Engineering an antibody Fv against the acetolactate synthase 2 small subunit

The target was the acetolactate synthase 2 small subunit from Gammaproteobacteria: MPLQTNTLKLTLNSSPEVLERVLRVARHRGFKVELMSWHSEQSTLEITVSSERNIRLLSKQLEKLIDVTQVIDLTEVNQEKRA

The starting Fv, with heavy (HC) and light (LC) chains each numbered sequentially, was: VH: EVQLVESGGGLVQPGGSLRLSCAASGFTFDVYHMNWVRQAPGKGLEWVGEIVKLEYNTTTHYAESVKGRFTISRDDSKNSLYLQMNSLKTEDTAVYYCARGEEYYRDGFWYTNPMGPWGQGTTVTVSS VL: DIVMTQTPLSLSVTPGQPASISCKSSQSLEREDGGQDLNWVLQKPGQSPQRLIYEASNRFSGVPDRFSGSGSGTDFTLKISRVEAEDVGVYYCMQDATDITFGQGTKLEIK

Computed backbone of the complex, before any changes:
């Protein structure tokens, strides 16, 4: 597959271990972190990743974690709005 | 006791629509992921889709075979899960089950497993 | 999608004898912590599916200890140490590493 870039918006329970876990999951699944932005008041993390692999290999694993309470692929949402 | 009861199945013509319901009781509905799974006559199990627990924006995922035609929703105030099926095809003929997620713990983190308790199923027949 | 392949598709077992069912995935089901996103489900005749095993080897509450799961990566096995009449039905493996897929099922019968 050609290299793809996706931006995920994650809502996290307040726990320092969850941020570390998100990064470990991304690395293990072969996704390179290009940019990340933490917004503590909303408890949200925006993370931009690139990989030759399907984003569902990452987003599903994040959804399985109870402390990750929401996963939104902003790349897909933005594409739908452009239509 | 945990109970899931599907309803709304029936006979419908190709191109038609049908809405299935799954009534939940015996647990706090709004904190669980929910799934739809179907089984065509004489065939194996096929995942249809999922809806994650209620948050700021409820997320759904679908099998490719139903994407764009089926919509999963939930109403946590009624402890109910829904499957709206549009543009039905004969290959959509199946028993439809709802299933609740299950939580488990491993190495410092809690996870969801998608296949905890199952409902009894409701039959959808798509035939001319 | 991750393809799940079960063997055998049908199995006849004398009561009291062991049974073994293989499940292979087209991609690794291993998580970064070594956990395995592989589950087993049983559908008894005329019934809805019921849970058996999660994370390859963990029995759900109420599942008899004669059921055991093992394996990692792409190769998994469900074993029944001593088959009983109540064990008849169709066994499915199911992955939840990505969007869920099931194996074809293995029908277990008593002979």
């Amino acid at each position: 597959m050609p290299l793809q870039t996706n931006t995920l918006k994650l809502t996290l329970n307040s726990s320092p271990e969850v941020l570390e876990r998100v990064l470990r999951v991304a690395r293990h699944r072969g996704f390179k972190v290009e940019l990340m932005s933490w917004h503590s008041e909303q408890s949200t993390l925006e993370i931009t990743v690139s990989s030759e692999r399907n984003i569902r290999l990452l987003s599903k694993q994040l959804e399985k974690l109870i402390d990750v309470t929401q996963v939104i692929d902003l790349t897909e949402v933005n594409q739908e709005k452009r239509a | 006791e945990v109970q899931l009861v599907e309803s709304g199945g029936g006979l419908v013509q190709p191109g038609g629509s049908l809405r299935l319901s799954c009534a939940a009781s015996g647990f706090t509905f709004d904190v669980y992921h929910m799934n739809w799974v179907r089984q065509a006559p004489g065939k194996g199990l096929e995942w249809v889709g999922e809806i994650v627990k209620l948050e700021y924006n409820t997320t759904t995922h679908y099998a490719e075979s139903v994407k764009g035609r089926f919509t999963i929703s939930r109403d946590d105030s009624k402890n109910s899960l829904y499957l709206q099926m549009n543009s039905l095809k004969t290959e959509d003929t199946a028993v439809y089950y709802c299933a609740r997620g299950e939580e488990y713990y491993r190495d410092g983190f809690w996870y969801t497993n998608p296949m905890g308790p199952w409902g009894q199923g409701t039959t959808v027949t798509v035939s001319s | 999608d991750i393809v799940m392949t079960q063997t055998p598709l049908s199995l006849s077992v004398t009561p009291g004898q062991p049974a073994s069912i293989s499940c292979k995935s087209s991609q690794s089901l291993e998580r970064e912590d070594g956990g395995q996103d592989l589950n087993w489900v049983l559908q008894k005749p005329g019934q809805s599916p019921q849970r058996l095993i999660y994370e390859a080897s963990n029995r759900f509450s109420g599942v008899p200890d004669r059921f055991s799961g093992s394996g990692s990566g792409t190769d998994f096995t469900l074993k029944i140490s001593r088959v009983e009449a109540e064990d008849v039905g169709v066994y499915y493996c199911m992955q939840d590493a990505t969007d869920i897929t099931f194996g074809q099922g293995t029908k277990l019968e008593i002979k």

All structures and effects on binding described here were predicted by a model, not measured in a laboratory.

The first trial combined HC H33→G, N57→S and T112→L. H33 and N57 had only grazed target E63 and Q70, respectively, while T112 had lain against target I66 and shared a backbone hydrogen bond with K64. The variant underperformed the starting design by a wide margin in silico. It had no reliable pose, and no single swap could be blamed.

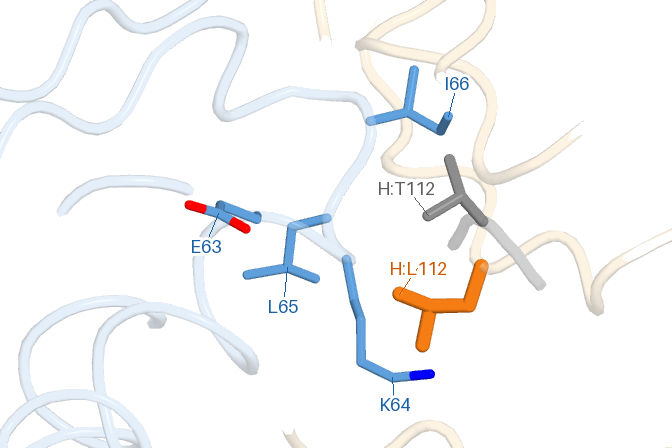
HC T112→L is overlaid on the earlier pose, with the old side chain gray, the new one orange and target E63 to I66 blue. Here and below, any dashes link polar atoms that lie close in one sampled model; the text goes by what most predictions agree on, which may be fewer bonds.

The second trial made HC E50→D, Y56→L and Y111→W. E50 had formed salt bridges with target R56 and K60, Y56 had brushed target Q70, and Y111 had hydrogen-bonded to target R21 while resting on K64 and L65. This design underperformed in silico. L56 gained contact with target T11 and T69, and W111 settled on target K64 and I66, but the bond to R21 vanished and the shorter D50 held no lasting contact. The lost polar interactions may have outweighed the new packing.

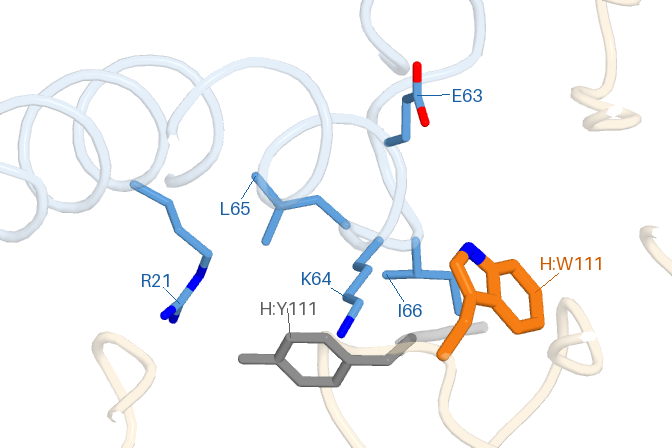
HC Y111→W is shown with target R21 and E63 to I66.

The third trial joined HC F109→Y and Y111→K with LC D37→A. F109 had nestled among target E17, V18, R21 and L65, Y111 had engaged target R21, K64 and L65, and D37 had bonded to target Q61 and K64. In silico, the combination underperformed severely. No dependable pose emerged, perhaps because adding a lysine and removing an acid suited this basic patch poorly.

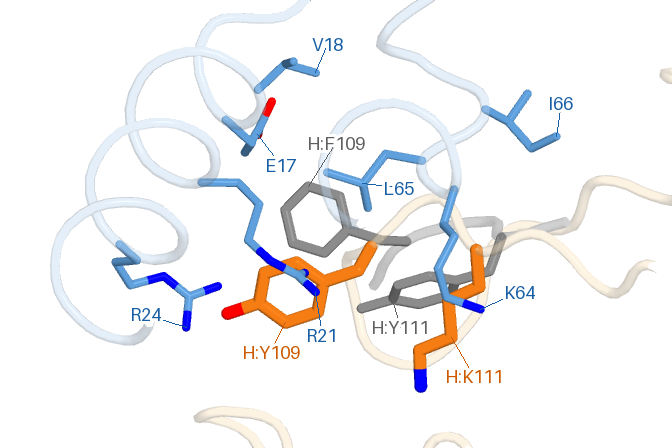
HC F109→Y and Y111→K are overlaid on the earlier pose near target E17, V18, R21, K64 and L65.

The fourth trial tested LC T98→V, where threonine had lightly touched target L57 and K60. The swap heavily underperformed the starting design in silico. The Fv could not be placed with confidence, a result that such faint contacts did not explain.

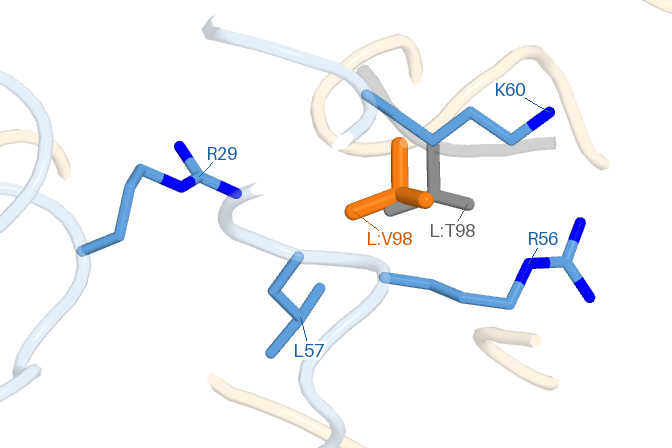
LC T98→V is shown with target R29, R56, L57 and K60.

In the fifth trial, HC N57→Q lengthened an amide side chain that had just reached target Q70. It too underperformed greatly in silico. With the pose uncertain, the cause remained unclear.

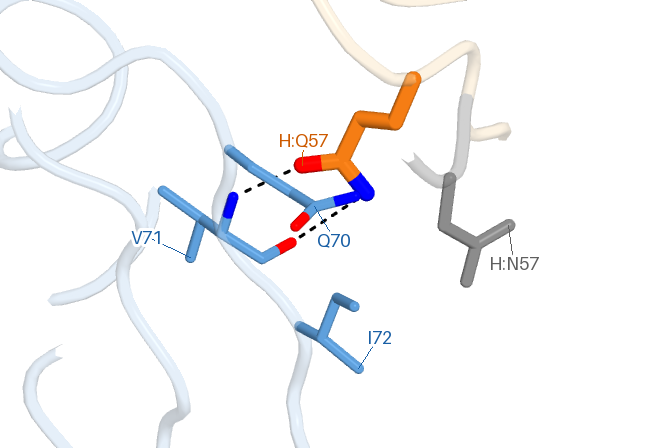
HC N57→Q appears beside target Q70, V71 and I72.

The sixth trial made LC A97→V, at a residue whose backbone had hydrogen-bonded to target Q61. The variant underperformed sharply in silico, leaving the starting design as the incumbent. There was no trustworthy pose to show how the branched side chain had fitted.

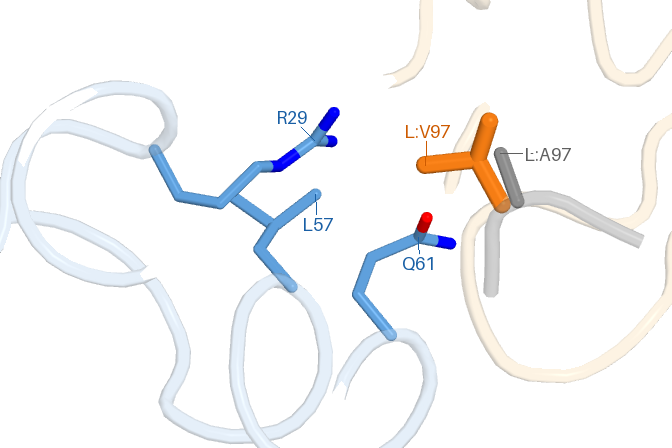
LC A97→V is shown with target R29, L57 and Q61.

The seventh trial introduced HC E103→I in the third heavy-chain binding loop, where glutamate had rested against target I66. It outperformed the starting design in silico and became the incumbent. I103 itself made no steady contact, but in the second loop HC L54 now met target V71, and the backbones of HC E55 and Y56 hydrogen-bonded to that of target T69. HC T59 lost its bond to target V71, and HC Y111 its packing against target K64. Removing a charge beside hydrophobic I66 may have allowed a better overall fit.

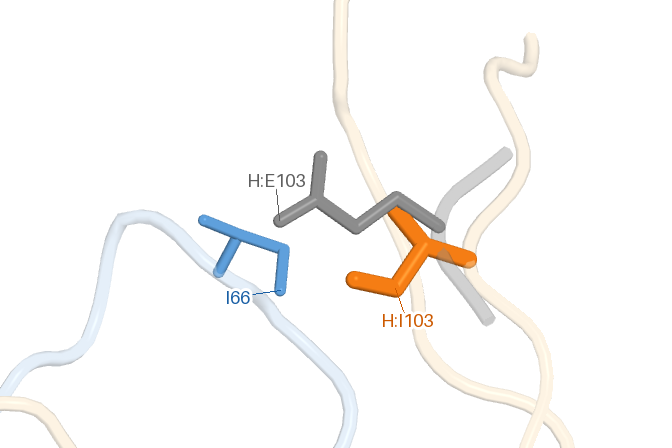
HC E103→I is shown with target I66.

The eighth trial added HC N57→F, HC Y111→R and LC D96→T. In the incumbent, N57 had touched target Q70 and bonded to the V71 backbone, Y111 had engaged target R21 and L65, and D96 had held target K64 through a salt bridge and a backbone hydrogen bond. The set underperformed by a large margin in silico. Although R111 bonded extensively to the target backbone between E63 and V68, it did not engage target R21. F57 kept only the packing against target Q70, and T96 only the backbone bond. The new hydrogen bonds apparently could not make up for the losses.

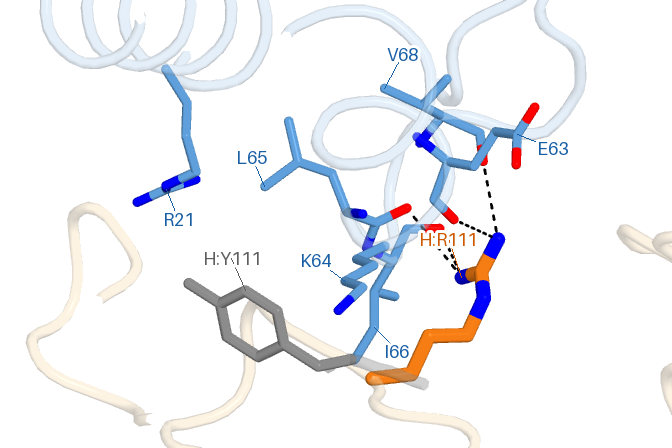
HC Y111→R is shown with target R21, E63 to I66 and V68.

The ninth trial made LC D96→G alone, removing a carboxylate that had paired with target K64. In silico it underperformed the incumbent drastically, and its pose was unresolved. Glycine may have loosened the loop, but the missing salt bridge was a likely cause that also fitted the threonine variant.

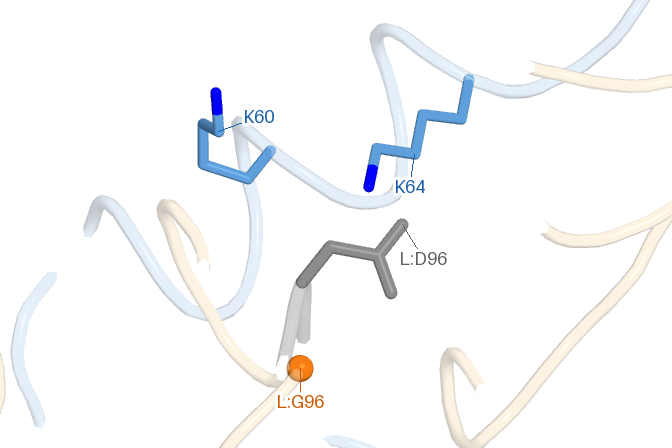
LC D96→G appears with target K60 and K64.

In the tenth trial, LC D99→E extended an acid that had formed a salt bridge with target R56. The longer version underperformed in silico. That bridge survived, but LC Q27 lost a hydrogen bond to target R53, LC E32 a salt bridge to target R24, and LC D96 its backbone bond to target K64. Accommodating the extra methylene may have shifted the light chain.

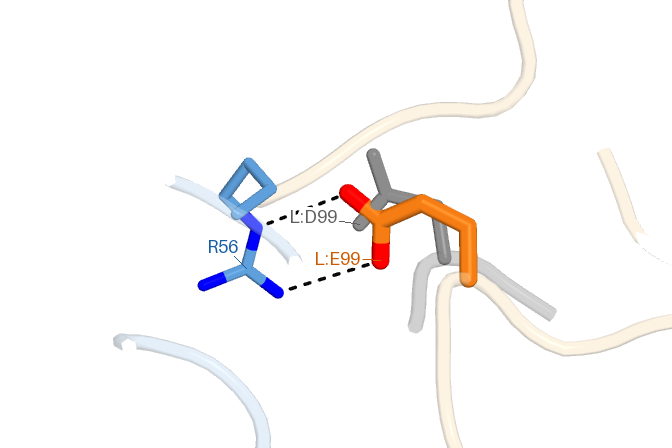
LC D99→E is shown with target R56.

The eleventh trial combined HC E50→D with LC E30→Q and D99→G. E50 and D99 had paired with target K60 and R56, respectively, and E30 had skimmed target H28 and R29. Together the swaps underperformed steeply in silico and gave no reliable pose. Shortening one acid and removing two probably matched the basic surface less well, though their separate effects were unknown.

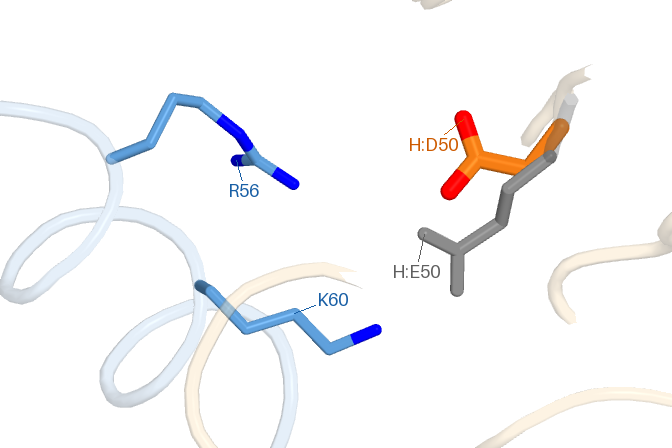
HC E50→D is overlaid on the earlier pose beside target R56 and K60.

The twelfth trial reversed a charge with HC E55→K, where glutamate had lain against target T69 and bonded to it backbone to backbone. Lysine outperformed glutamate in silico and was carried forward with HC I103. K55 made the same contacts, so these did not explain the gain.

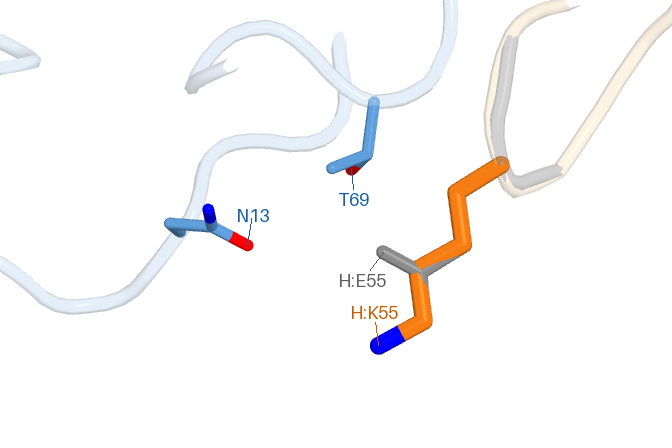
HC E55→K is shown with target N13 and T69.

The thirteenth trial made LC D33→G, at an aspartate that had formed a salt bridge with target R21. The variant roughly matched the incumbent in silico and was not kept. Glycine made no lasting contact, suggesting that the bridge was dispensable, perhaps because LC E32 also paired with target R21.

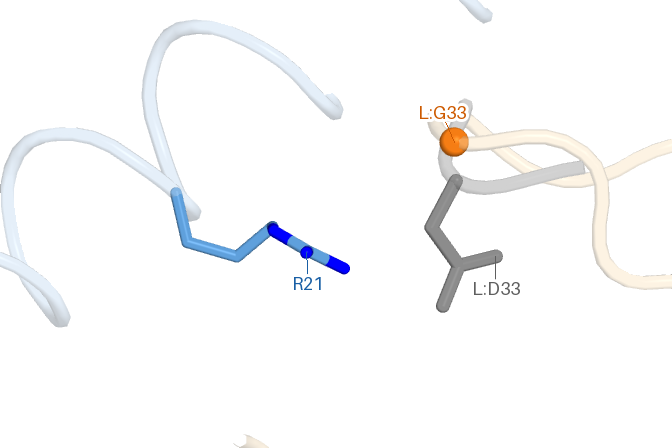
LC D33→G appears beside target R21.

The fourteenth trial brought together HC N57→Q, LC A97→V and LC T98→V. N57 had contacted target Q70 and the V71 backbone, the A97 backbone had bonded to target R29 and Q61, and T98 had leaned on target L57. The trio outperformed the incumbent in silico and was retained. Q57 kept the old contacts and added packing against target V71, V97 kept only the bond to target Q61, and V98 spread across target R56, L57 and K60. Elsewhere, HC D107 gained a salt bridge to target R24, while HC K55 lost its backbone bond to target T69.

Broader packing plausibly helped, but no one swap could take the credit. Each had greatly underperformed alone in the starting design, so their value seemed to depend on one another, on HC I103 and K55, or on both.

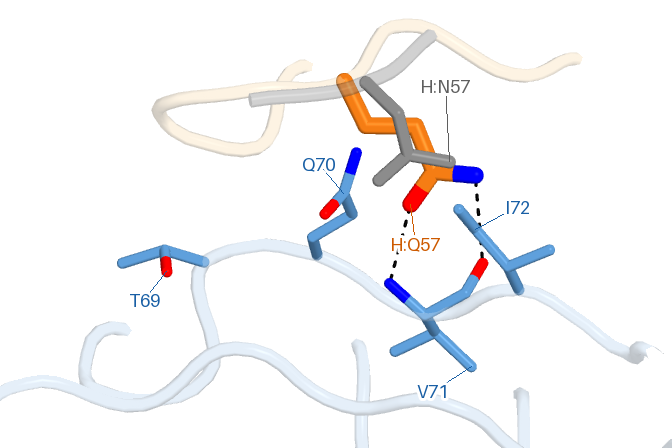
HC N57→Q is shown with target T69 to I72.

The fifteenth trial made HC T59→P, HC T112→G and LC E32→R. T59 had grazed target E63, T112 had engaged target I66 and the K64 backbone, and E32 had sat among target R21, R24, V25 and H28, forming a salt bridge with R21. The design underperformed markedly in silico, ending far behind the incumbent with no credible pose. Repulsion between arginines was a plausible cause, although proline and glycine could also have disturbed their loops.

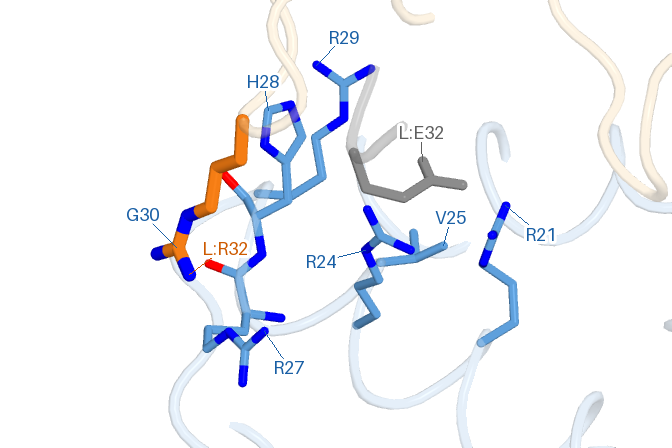
LC E32→R is overlaid on the earlier pose near target R21, R24, V25 and H28.

The best design came from the fourteenth trial and carried HC E55→K, N57→Q and E103→I with LC A97→V and T98→V. It far outperformed the starting design in silico and had a confidently predicted interface, in which HC I103 did rest against target I66.

Its sequence was: VH: EVQLVESGGGLVQPGGSLRLSCAASGFTFDVYHMNWVRQAPGKGLEWVGEIVKLKYQTTTHYAESVKGRFTISRDDSKNSLYLQMNSLKTEDTAVYYCARGEIYYRDGFWYTNPMGPWGQGTTVTVSS VL: DIVMTQTPLSLSVTPGQPASISCKSSQSLEREDGGQDLNWVLQKPGQSPQRLIYEASNRFSGVPDRFSGSGSGTDFTLKISRVEAEDVGVYYCMQDVVDITFGQGTKLEIK

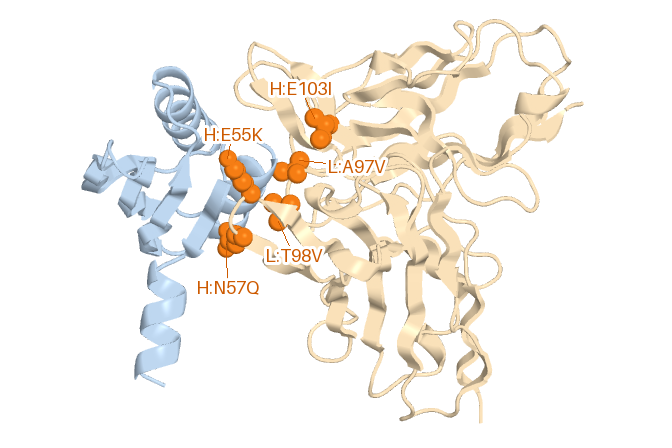
The final complex is shown with the target pale blue, the Fv pale orange and the side chains that differ from the start as orange spheres.

Overall, the predictions favored acids facing the target's basic residues: LC E32 and HC D107 at R21, LC D37 and D96 at K64, LC D99 at R56, and HC E50 at K60. They also favored aromatic side chains at HC 109 to 111, covering target V18, L65 and I66, with backbone hydrogen bonds from HC W110 and T112 to target I66 and K64. Isoleucine was preferred to glutamate at HC 103. Along the target strand from T69 to V71, the preferred loop carried HC K55 and Q57, the latter in company with LC V97 and V98.

The predictions disfavored removing the acid at LC 96 or lengthening the one at LC 99. Less certainly, since the swaps came in groups, they also disfavored shortening HC E50, replacing HC Y111 or T112, and placing a positive charge near target R21.